# Side chains at the interface with a pentapeptide repeat-containing protein

The surface covered on this pentapeptide repeat-containing protein runs from a helix bearing aromatic side chains, across strands rich in small and nonpolar residues, to a long loop with exposed backbone groups. A 73-residue minibinder lays its first and third helices over it.

Target sequence: MNSILPINRPLADPSDLNALAFENVDIILYELFAAASRQGQGLIQGRAFTGCRFQGPAIILASSGVTFTDTNFGDSRGGIKNLLMRPLGDKAVGTIPMRDCQFIGCEFYGVGFTGPDEFLDQVSTLTNTPKA

Starting binder: SEEERYKKEFLEFFKEQSIKYLERLLKKFGKDPKNRKALEDLIFEVKAVKEVTDEAIFLILEKQIEIVLSLLQ

Backbone model:
């Protein structure tokens, strides 16, 4: 019961895009991925995001350990299924790969999602969390 | 079907957001002739896509991510 929580909390820019945990910041997905790429990494791995807002356009390739709790996936034009994308064959070209990332109370804008069929099936049953 | 119509609308929205993002990059990085040419060529390619499918979006983003990683180094 949180009757006094702020609804439109202002967000800051992240101080370190290579941090393991992010709280209440705005993140441009390509900038997050570029920071990981400068460290020699081909994916975003082992990150916790709480109360963050993510800006695309981008497709997240969700592999193992990617979870969503209390998250708004943005304008889906009629349903979360519309955000799910199926890649050509086995290649994840044009995506931002993620592994072992948790999204709690987050929002997405202009972001599509892909991953193994098991992931796509699970996400297709989620209800979009209303924006605060 | 209604489901197909909504999916098509999202894909068109995604294409529009890609063009807007690329145009922002062009404004920010377009003083360099190499960056300007690469971004203008990609914007032209994206605008030329008539049928926006999942496949088309993946192909657009493959090229977009290459440019973005180069620009944001």
């Amino acid at each position: 019961m949180n009757s006094i929580l702020p609804i439109n909390r202002p967000l800051a820019d992240p101080s370190d895009l290579n941090a393991l945990a992010f709280e209440n910041v705005d993140i441009i997905l390509y900038e997050l991925f570029a920071a990981a790429s400068r460290q020699g990494q081909g994916l975003i791995q082992g990150r916790a995001f709480t109360g963050c807002r993510f800006q695309g356009p981008a497709i997240i390739l969700a592999s193992s350990g990617v979870t969503f709790t209390d998250t708004n996936f943005g304008d889906s034009r009629g349903g979360i299924k519309n955000l799910l994308m199926r890649p050509l064959g086995d290649k994840a070209v044009g995506t931002i790969p993620m592994r072992d990332c948790q999204f709690i109370g987050c929002e997405f804008y202009g972001v599509g999602f892909t991953g193994p069929d098991e992931f796509l099936d699970q996400v297709s049953t989620l209800t979009n969390t209303p924006k605060a | 079907s209604e489901e197909e119509r909504y999916k098509k609308e999202f894909l068109e929205f995604f294409k529009e957001q890609s063009i807007k993002y690329l145009e922002r990059l062009l404004k920010k990085f377009g003083k360099d002739p190499k960056n300007r040419k690469a971004l203008e060529d990609l914007i032209f390619e994206v605008k030329a896509v008539k049928e926006v499918t999942d496949e088309a979006i993946f192909l657009i983003l493959e090229k977009q991510i290459e440019i973005v990683l180069s620009l944001l180094q």

Each design makes one replacement in the incumbent, the best binder up to that point, and is compared with it. All structures are predicted, and every effect comes from comparing modelled interfaces, with nothing measured.

## L69R

What happens when arginine takes the place of L69, late in the binder's third helix? The design is predicted to bind more weakly. Leucine rests against F33 and A34 on the target's helix. Arginine keeps F33 and hydrogen-bonds to S37, but leaves A34, while binder D54 and Q64 lose their hydrogen bonds to the target. One new polar contact apparently cannot repay those losses.

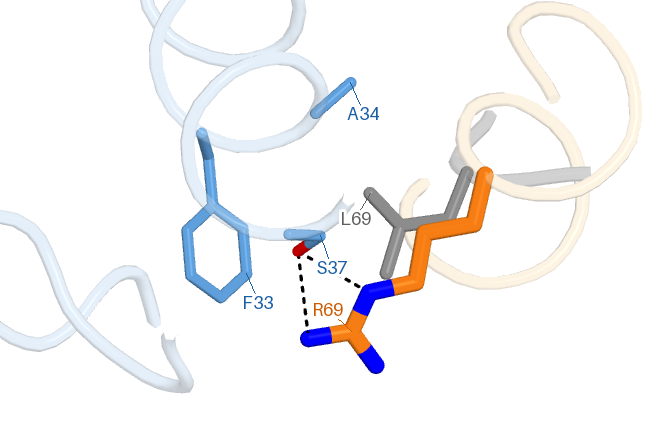
L69R beside F33, A34 and S37, with the old side chain gray, the new one orange and target residues blue. Dashes in these pictures mark polar contacts in a single prediction; the text follows the consensus of the predictions, so the two can differ.

## E62D

Does it matter if the acid at binder position 62 is one carbon shorter? It does: E62D is predicted to improve binding and is carried forward. Both side chains lie against V93 in the target's loop and carry the same charge. Aspartate may have less flexibility to give up there, but the contacts themselves do not explain the gain.

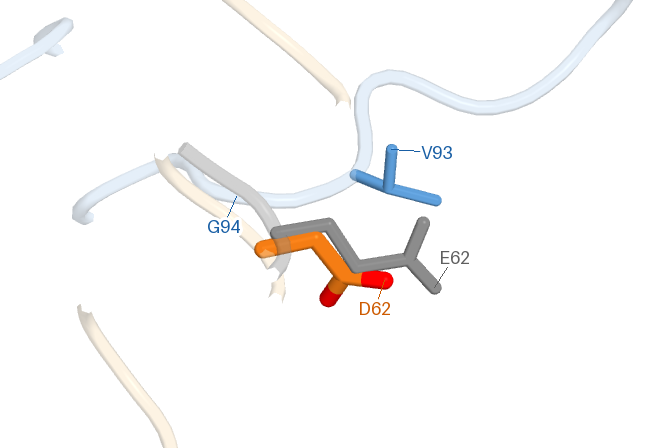
E62D beside target V93 and G94.

## V68W

How does tryptophan fare in place of the third helix's V68? The predicted effect is negative. Valine touches only target Y30, whereas tryptophan also reaches E31 and A34. However, binder L69 loses target F33, L72 loses E31, and Q17 loses P57. The large ring seems to gain its contacts at other residues' expense, and valine stays.

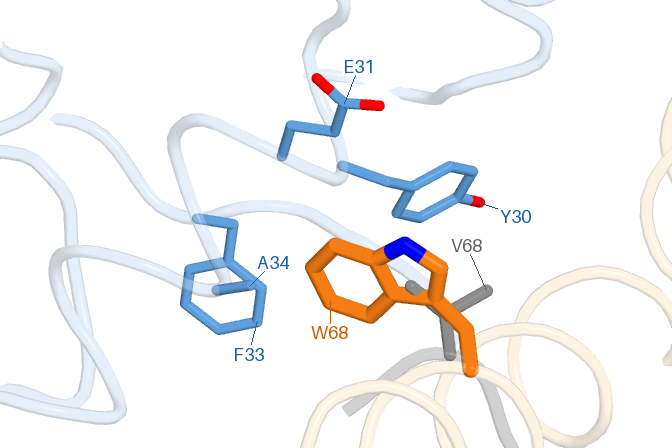
V68W with target Y30, E31, F33 and A34.

## F58I

Can isoleucine stand in for F58 on the third helix? This design is predicted to bind far more weakly. The phenyl ring nestles among target I59, M85, R86, P87, A92, V93, T95 and T114. Isoleucine reaches only L88 and V93, and a new hydrogen bond from binder D62 to the target's G94 backbone does not compensate. The pocket appears to need the ring's shape and reach as well as its nonpolar character.

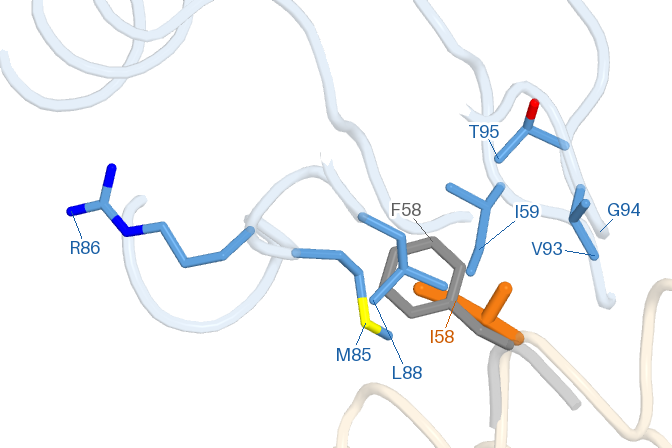
F58I among target I59, M85, R86, L88, V93 and T95.

## F58S

What about a small, polar serine at the same position? It is expected to hurt, so F58 remains. Serine trades all the ring's packing for a hydrogen bond to the backbone of target V93, and the salt bridge from binder E3 to target K81 disappears. The hydrogen bond may be why the setback is smaller than with isoleucine, but neither replacement fills the pocket.

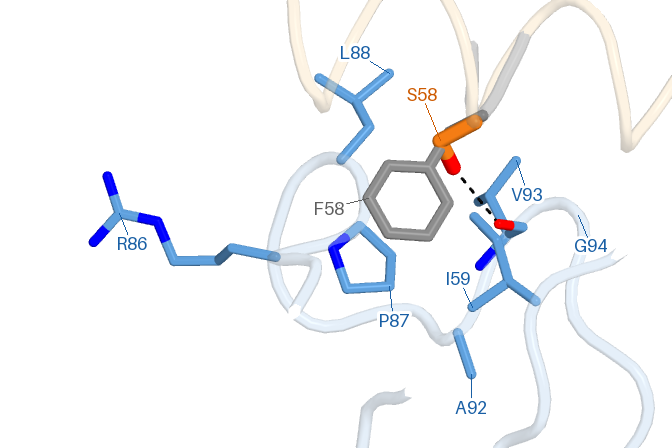
F58S among target I59, R86, P87, A92 and V93.

## F14Y

What does adding a hydroxyl to F14, on the first helix, do? It is predicted to impair binding severely. Phenylalanine contacts target P57, A58, I59, G110 and V111. Tyrosine hydrogen-bonds to the backbones of A58, G110 and G112, but loses P57 and I59. A buried hydroxyl must shed its water, and that cost, together with the lost packing, may outweigh the new bonds.

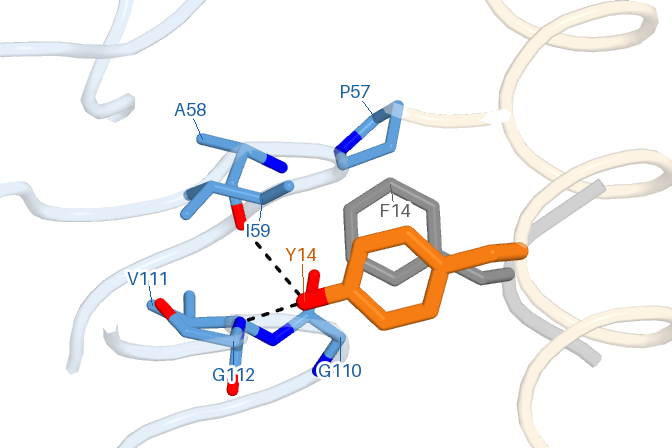
F14Y with target P57, A58, I59, G110, V111 and G112.

## K7H

How does histidine compare with lysine at position 7 of the first helix? The design is predicted to bind more tightly and becomes the incumbent. Lysine touches target N82 and hydrogen-bonds to the L84 backbone, while histidine both touches N82 and bonds to its backbone. Nearby, binder Y6 gains target N82 and F10 gains V111, though F14 and L61 each lose a contact. The compact ring may let this end of the helix settle closer.

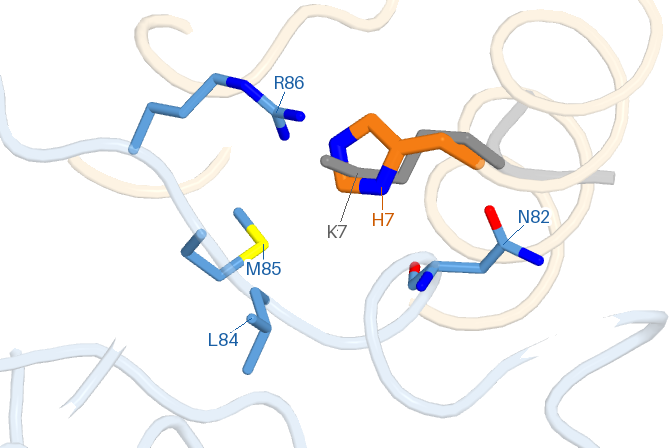
K7H near target N82, L84, M85 and R86.

## L69F

Would phenylalanine suit binder position 69? The replacement is expected to hurt. The ring retains leucine's contacts with target F33 and A34 and adds S37, while distant binder H7 stops packing against target N82. These contacts offer no clear cause, although both larger residues tried here fall behind, suggesting that leucine's size fits the site.

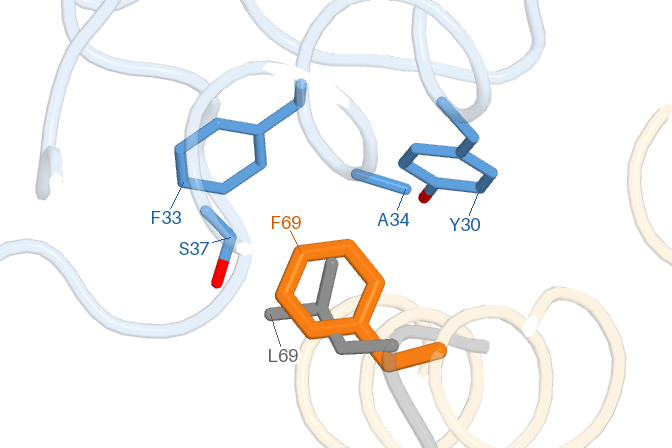
L69F beside target Y30, F33, A34 and S37.

## E3D

What follows from shortening E3, near the binder's amino terminus, to aspartate? Predicted binding is about the same, and the incumbent stands. Either acid lies against target K81 and forms a salt bridge with it, with a mixture of gains and losses elsewhere. The charge pairing seems to tolerate both lengths.

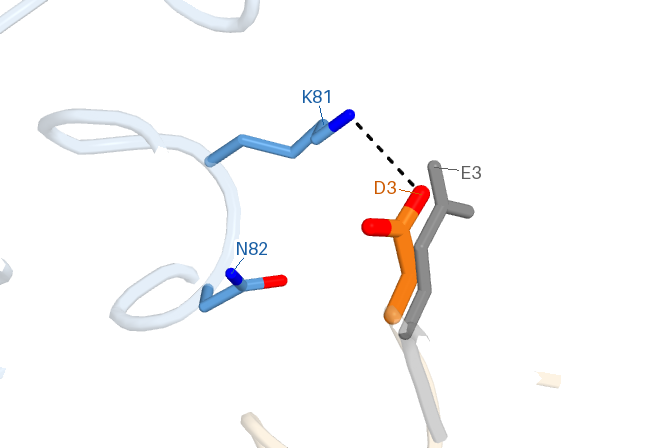
E3D beside target K81 and N82.

## Q17L

Does nonpolar leucine in place of the first helix's Q17 make a difference? The predicted effect is neutral. Glutamine touches target P57, and leucine adds I4 and G110. Meanwhile, binder Y6 exchanges target N82 for G78, and F58 loses L88. The wider local contact brings no net benefit, so glutamine stays.

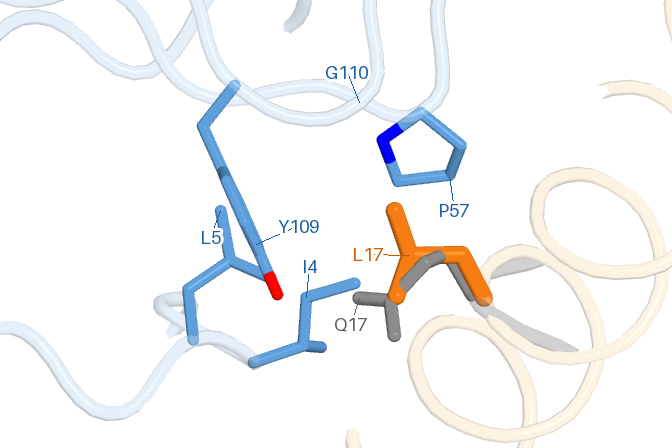
Q17L with target I4, P57, Y109 and G110.

## H7R

What if binder H7 becomes arginine? Binding is predicted to weaken. Arginine hydrogen-bonds to the backbones of both target N82 and L84, yet gives up packing on N82. Binder Y6 also loses N82, and F10 loses V111 and G112. Since lysine trails histidine too, a long, flexible cation may be less suited to close packing here.

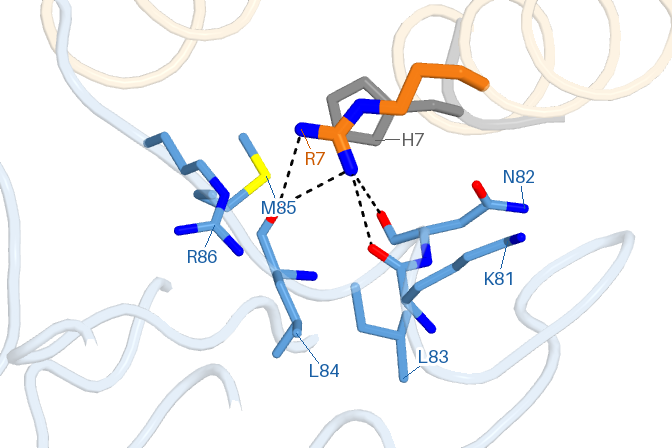
H7R along target residues K81 to R86.

## L61A

What comes of trimming L61, in the middle of the third helix, to alanine? The predicted effect is positive, and the replacement is kept. Alanine still touches target I59 and G94, as leucine does. Binder D62 gains G94, I65 gains T95, and F13 takes over the G110 contact from F14. Less bulk plausibly lets the helix lie nearer the target's loop.

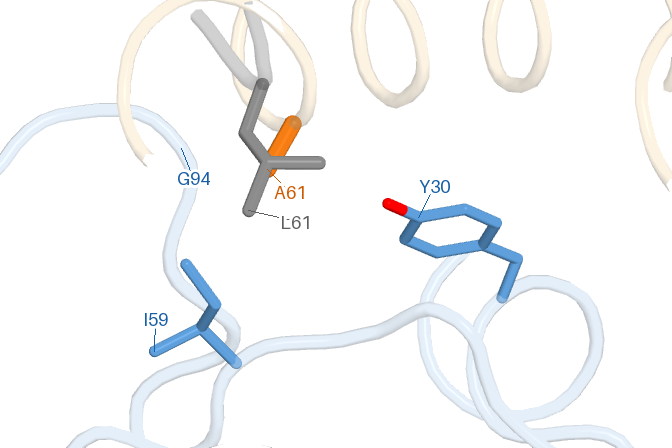
L61A with target Y30, I59 and G94.

## F14L

Can leucine do the job of the binder's F14? It is predicted to bind about as well, leaving the incumbent in place. The ring's contacts with target P57, A58 and I59 give way to contact with G110, and binder F58 gains target T114. Set beside the tyrosine result, this suggests that staying nonpolar matters more here than being aromatic.

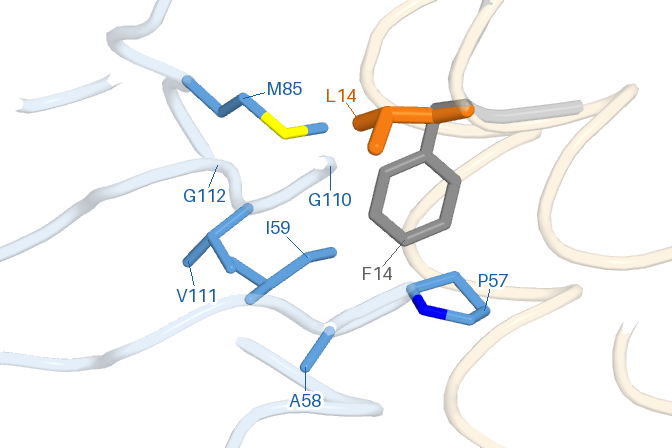
F14L among target P57, A58, I59 and G110.

## Q17V

How does a short, branched valine do at binder position 17? Predicted binding hardly moves. Valine keeps glutamine's contact with target P57 and adds Y109, while binder S18 gains P57 and H7 loses its packing on N82. Again, extra nonpolar contact at this position fails to displace the incumbent.

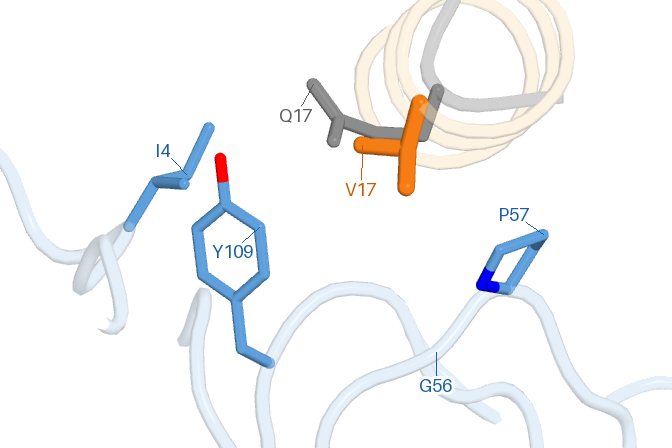
Q17V with target I4, G56, P57 and Y109.

## Q64L

What happens when Q64 on the third helix becomes leucine? No appreciable change in binding is expected, and Q64 is retained. Glutamine both leans on target Y30 and hydrogen-bonds to it, whereas leucine keeps only the packing. The bond may be worth little because water can satisfy the same groups.

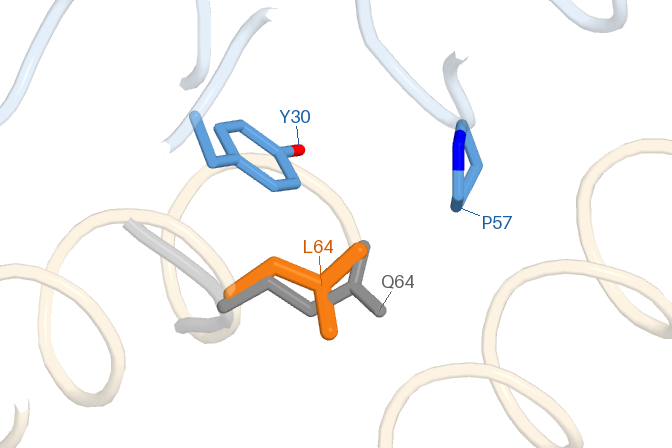
Q64L beside target Y30 and P57.

## I57L

Does moving the side-chain branch matter at binder position 57? Leucine is predicted to bind much like isoleucine, which stays. Both touch target M85, although with leucine, binder L11 loses M85 and H7 no longer packs against N82. Methionine is flexible and may accommodate either isomer.

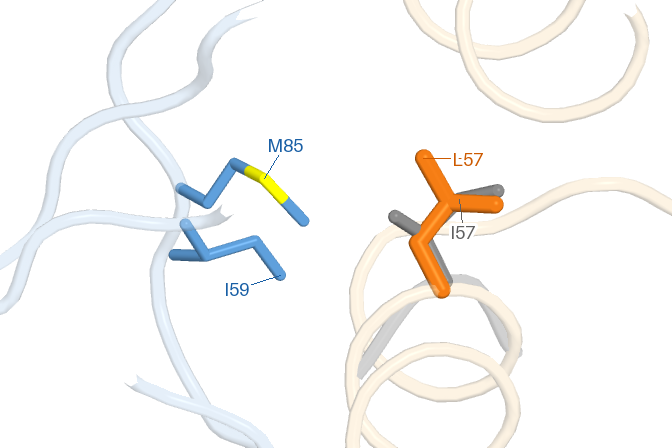
I57L beside target I59 and M85.

## Q17L alongside A61

Does Q17L behave differently now that the binder carries A61? Its predicted effect is again neutral, and it is not adopted. Leucine keeps target P57 and this time adds G56 and Y109. Its shifting partners suggest that there is no well-defined pocket here to reward a nonpolar side chain.

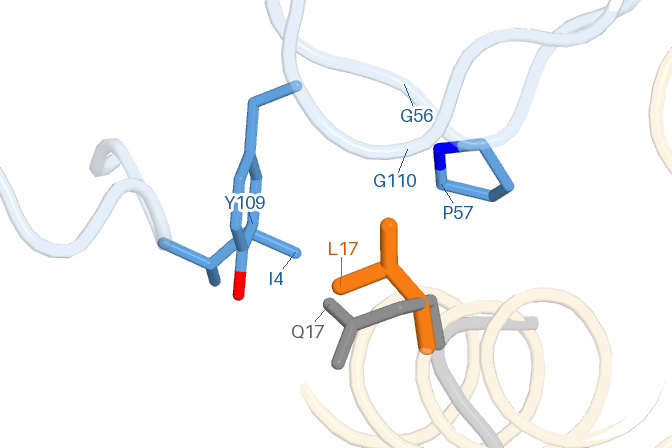
Q17L with target I4, G56, P57, Y109 and G110.

## D54E

What does lengthening the third helix's D54 to glutamate bring? Predicted binding is essentially unchanged, so aspartate remains. Both acids rest on target M85 and hydrogen-bond to the R86 backbone. The extra carbon appears to be accommodated without altering either interaction.

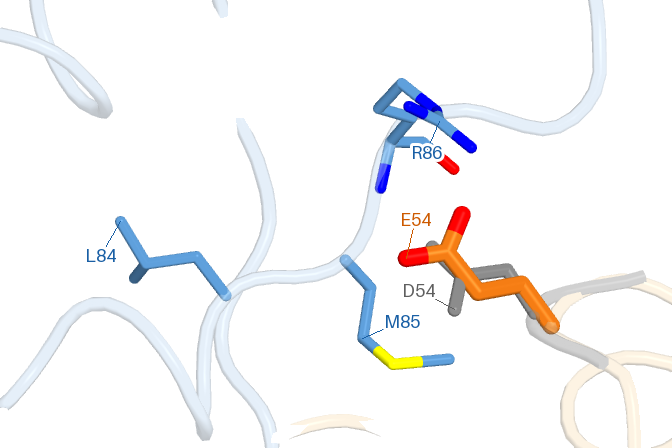
D54E near target L84, M85 and R86.

## The resulting binder

The best design overall is K7H+L61A+E62D. It is predicted to bind far more tightly than the starting binder, and its interface is modelled with confidence.

Final sequence: SEEERYHKEFLEFFKEQSIKYLERLLKKFGKDPKNRKALEDLIFEVKAVKEVTDEAIFLIADKQIEIVLSLLQ

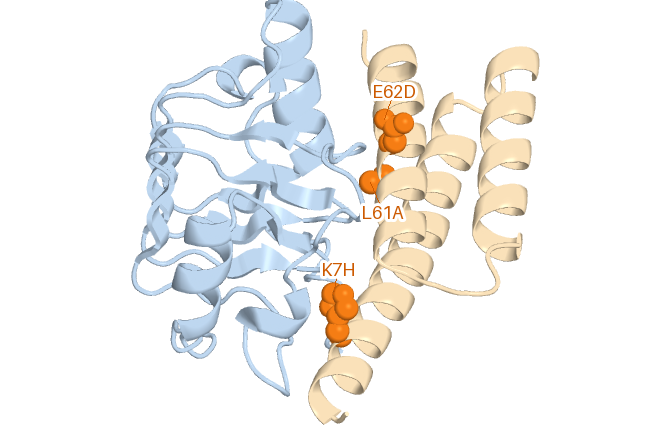
The whole complex, with the target pale blue, the binder pale orange and the side chains of K7H+L61A+E62D as orange spheres.

## What this target wants

The predictions favor a nonpolar core with closely matched shapes. Binder position 58 does best with phenylalanine, which fills the pocket between target I59 and the long loop. Position 14 accepts phenylalanine or leucine against the target's strands, but a tyrosine hydroxyl is heavily penalized.

Around that core, the models prefer compact binder residues: histidine at 7 against target N82, alanine at 61 against I59 and G94, and aspartate at 62 beside V93. Facing the target's helix, valine at 68 and leucine at 69 outperform the larger residues tried. There is more freedom at binder positions 3 and 54, where either acid serves, and at 17, 57 and 64, where the nonpolar replacements make little predicted difference.

The predictions argue against emptying the pocket around binder F58, adding bulk against the target's helix, and giving up close packing for extra hydrogen bonds.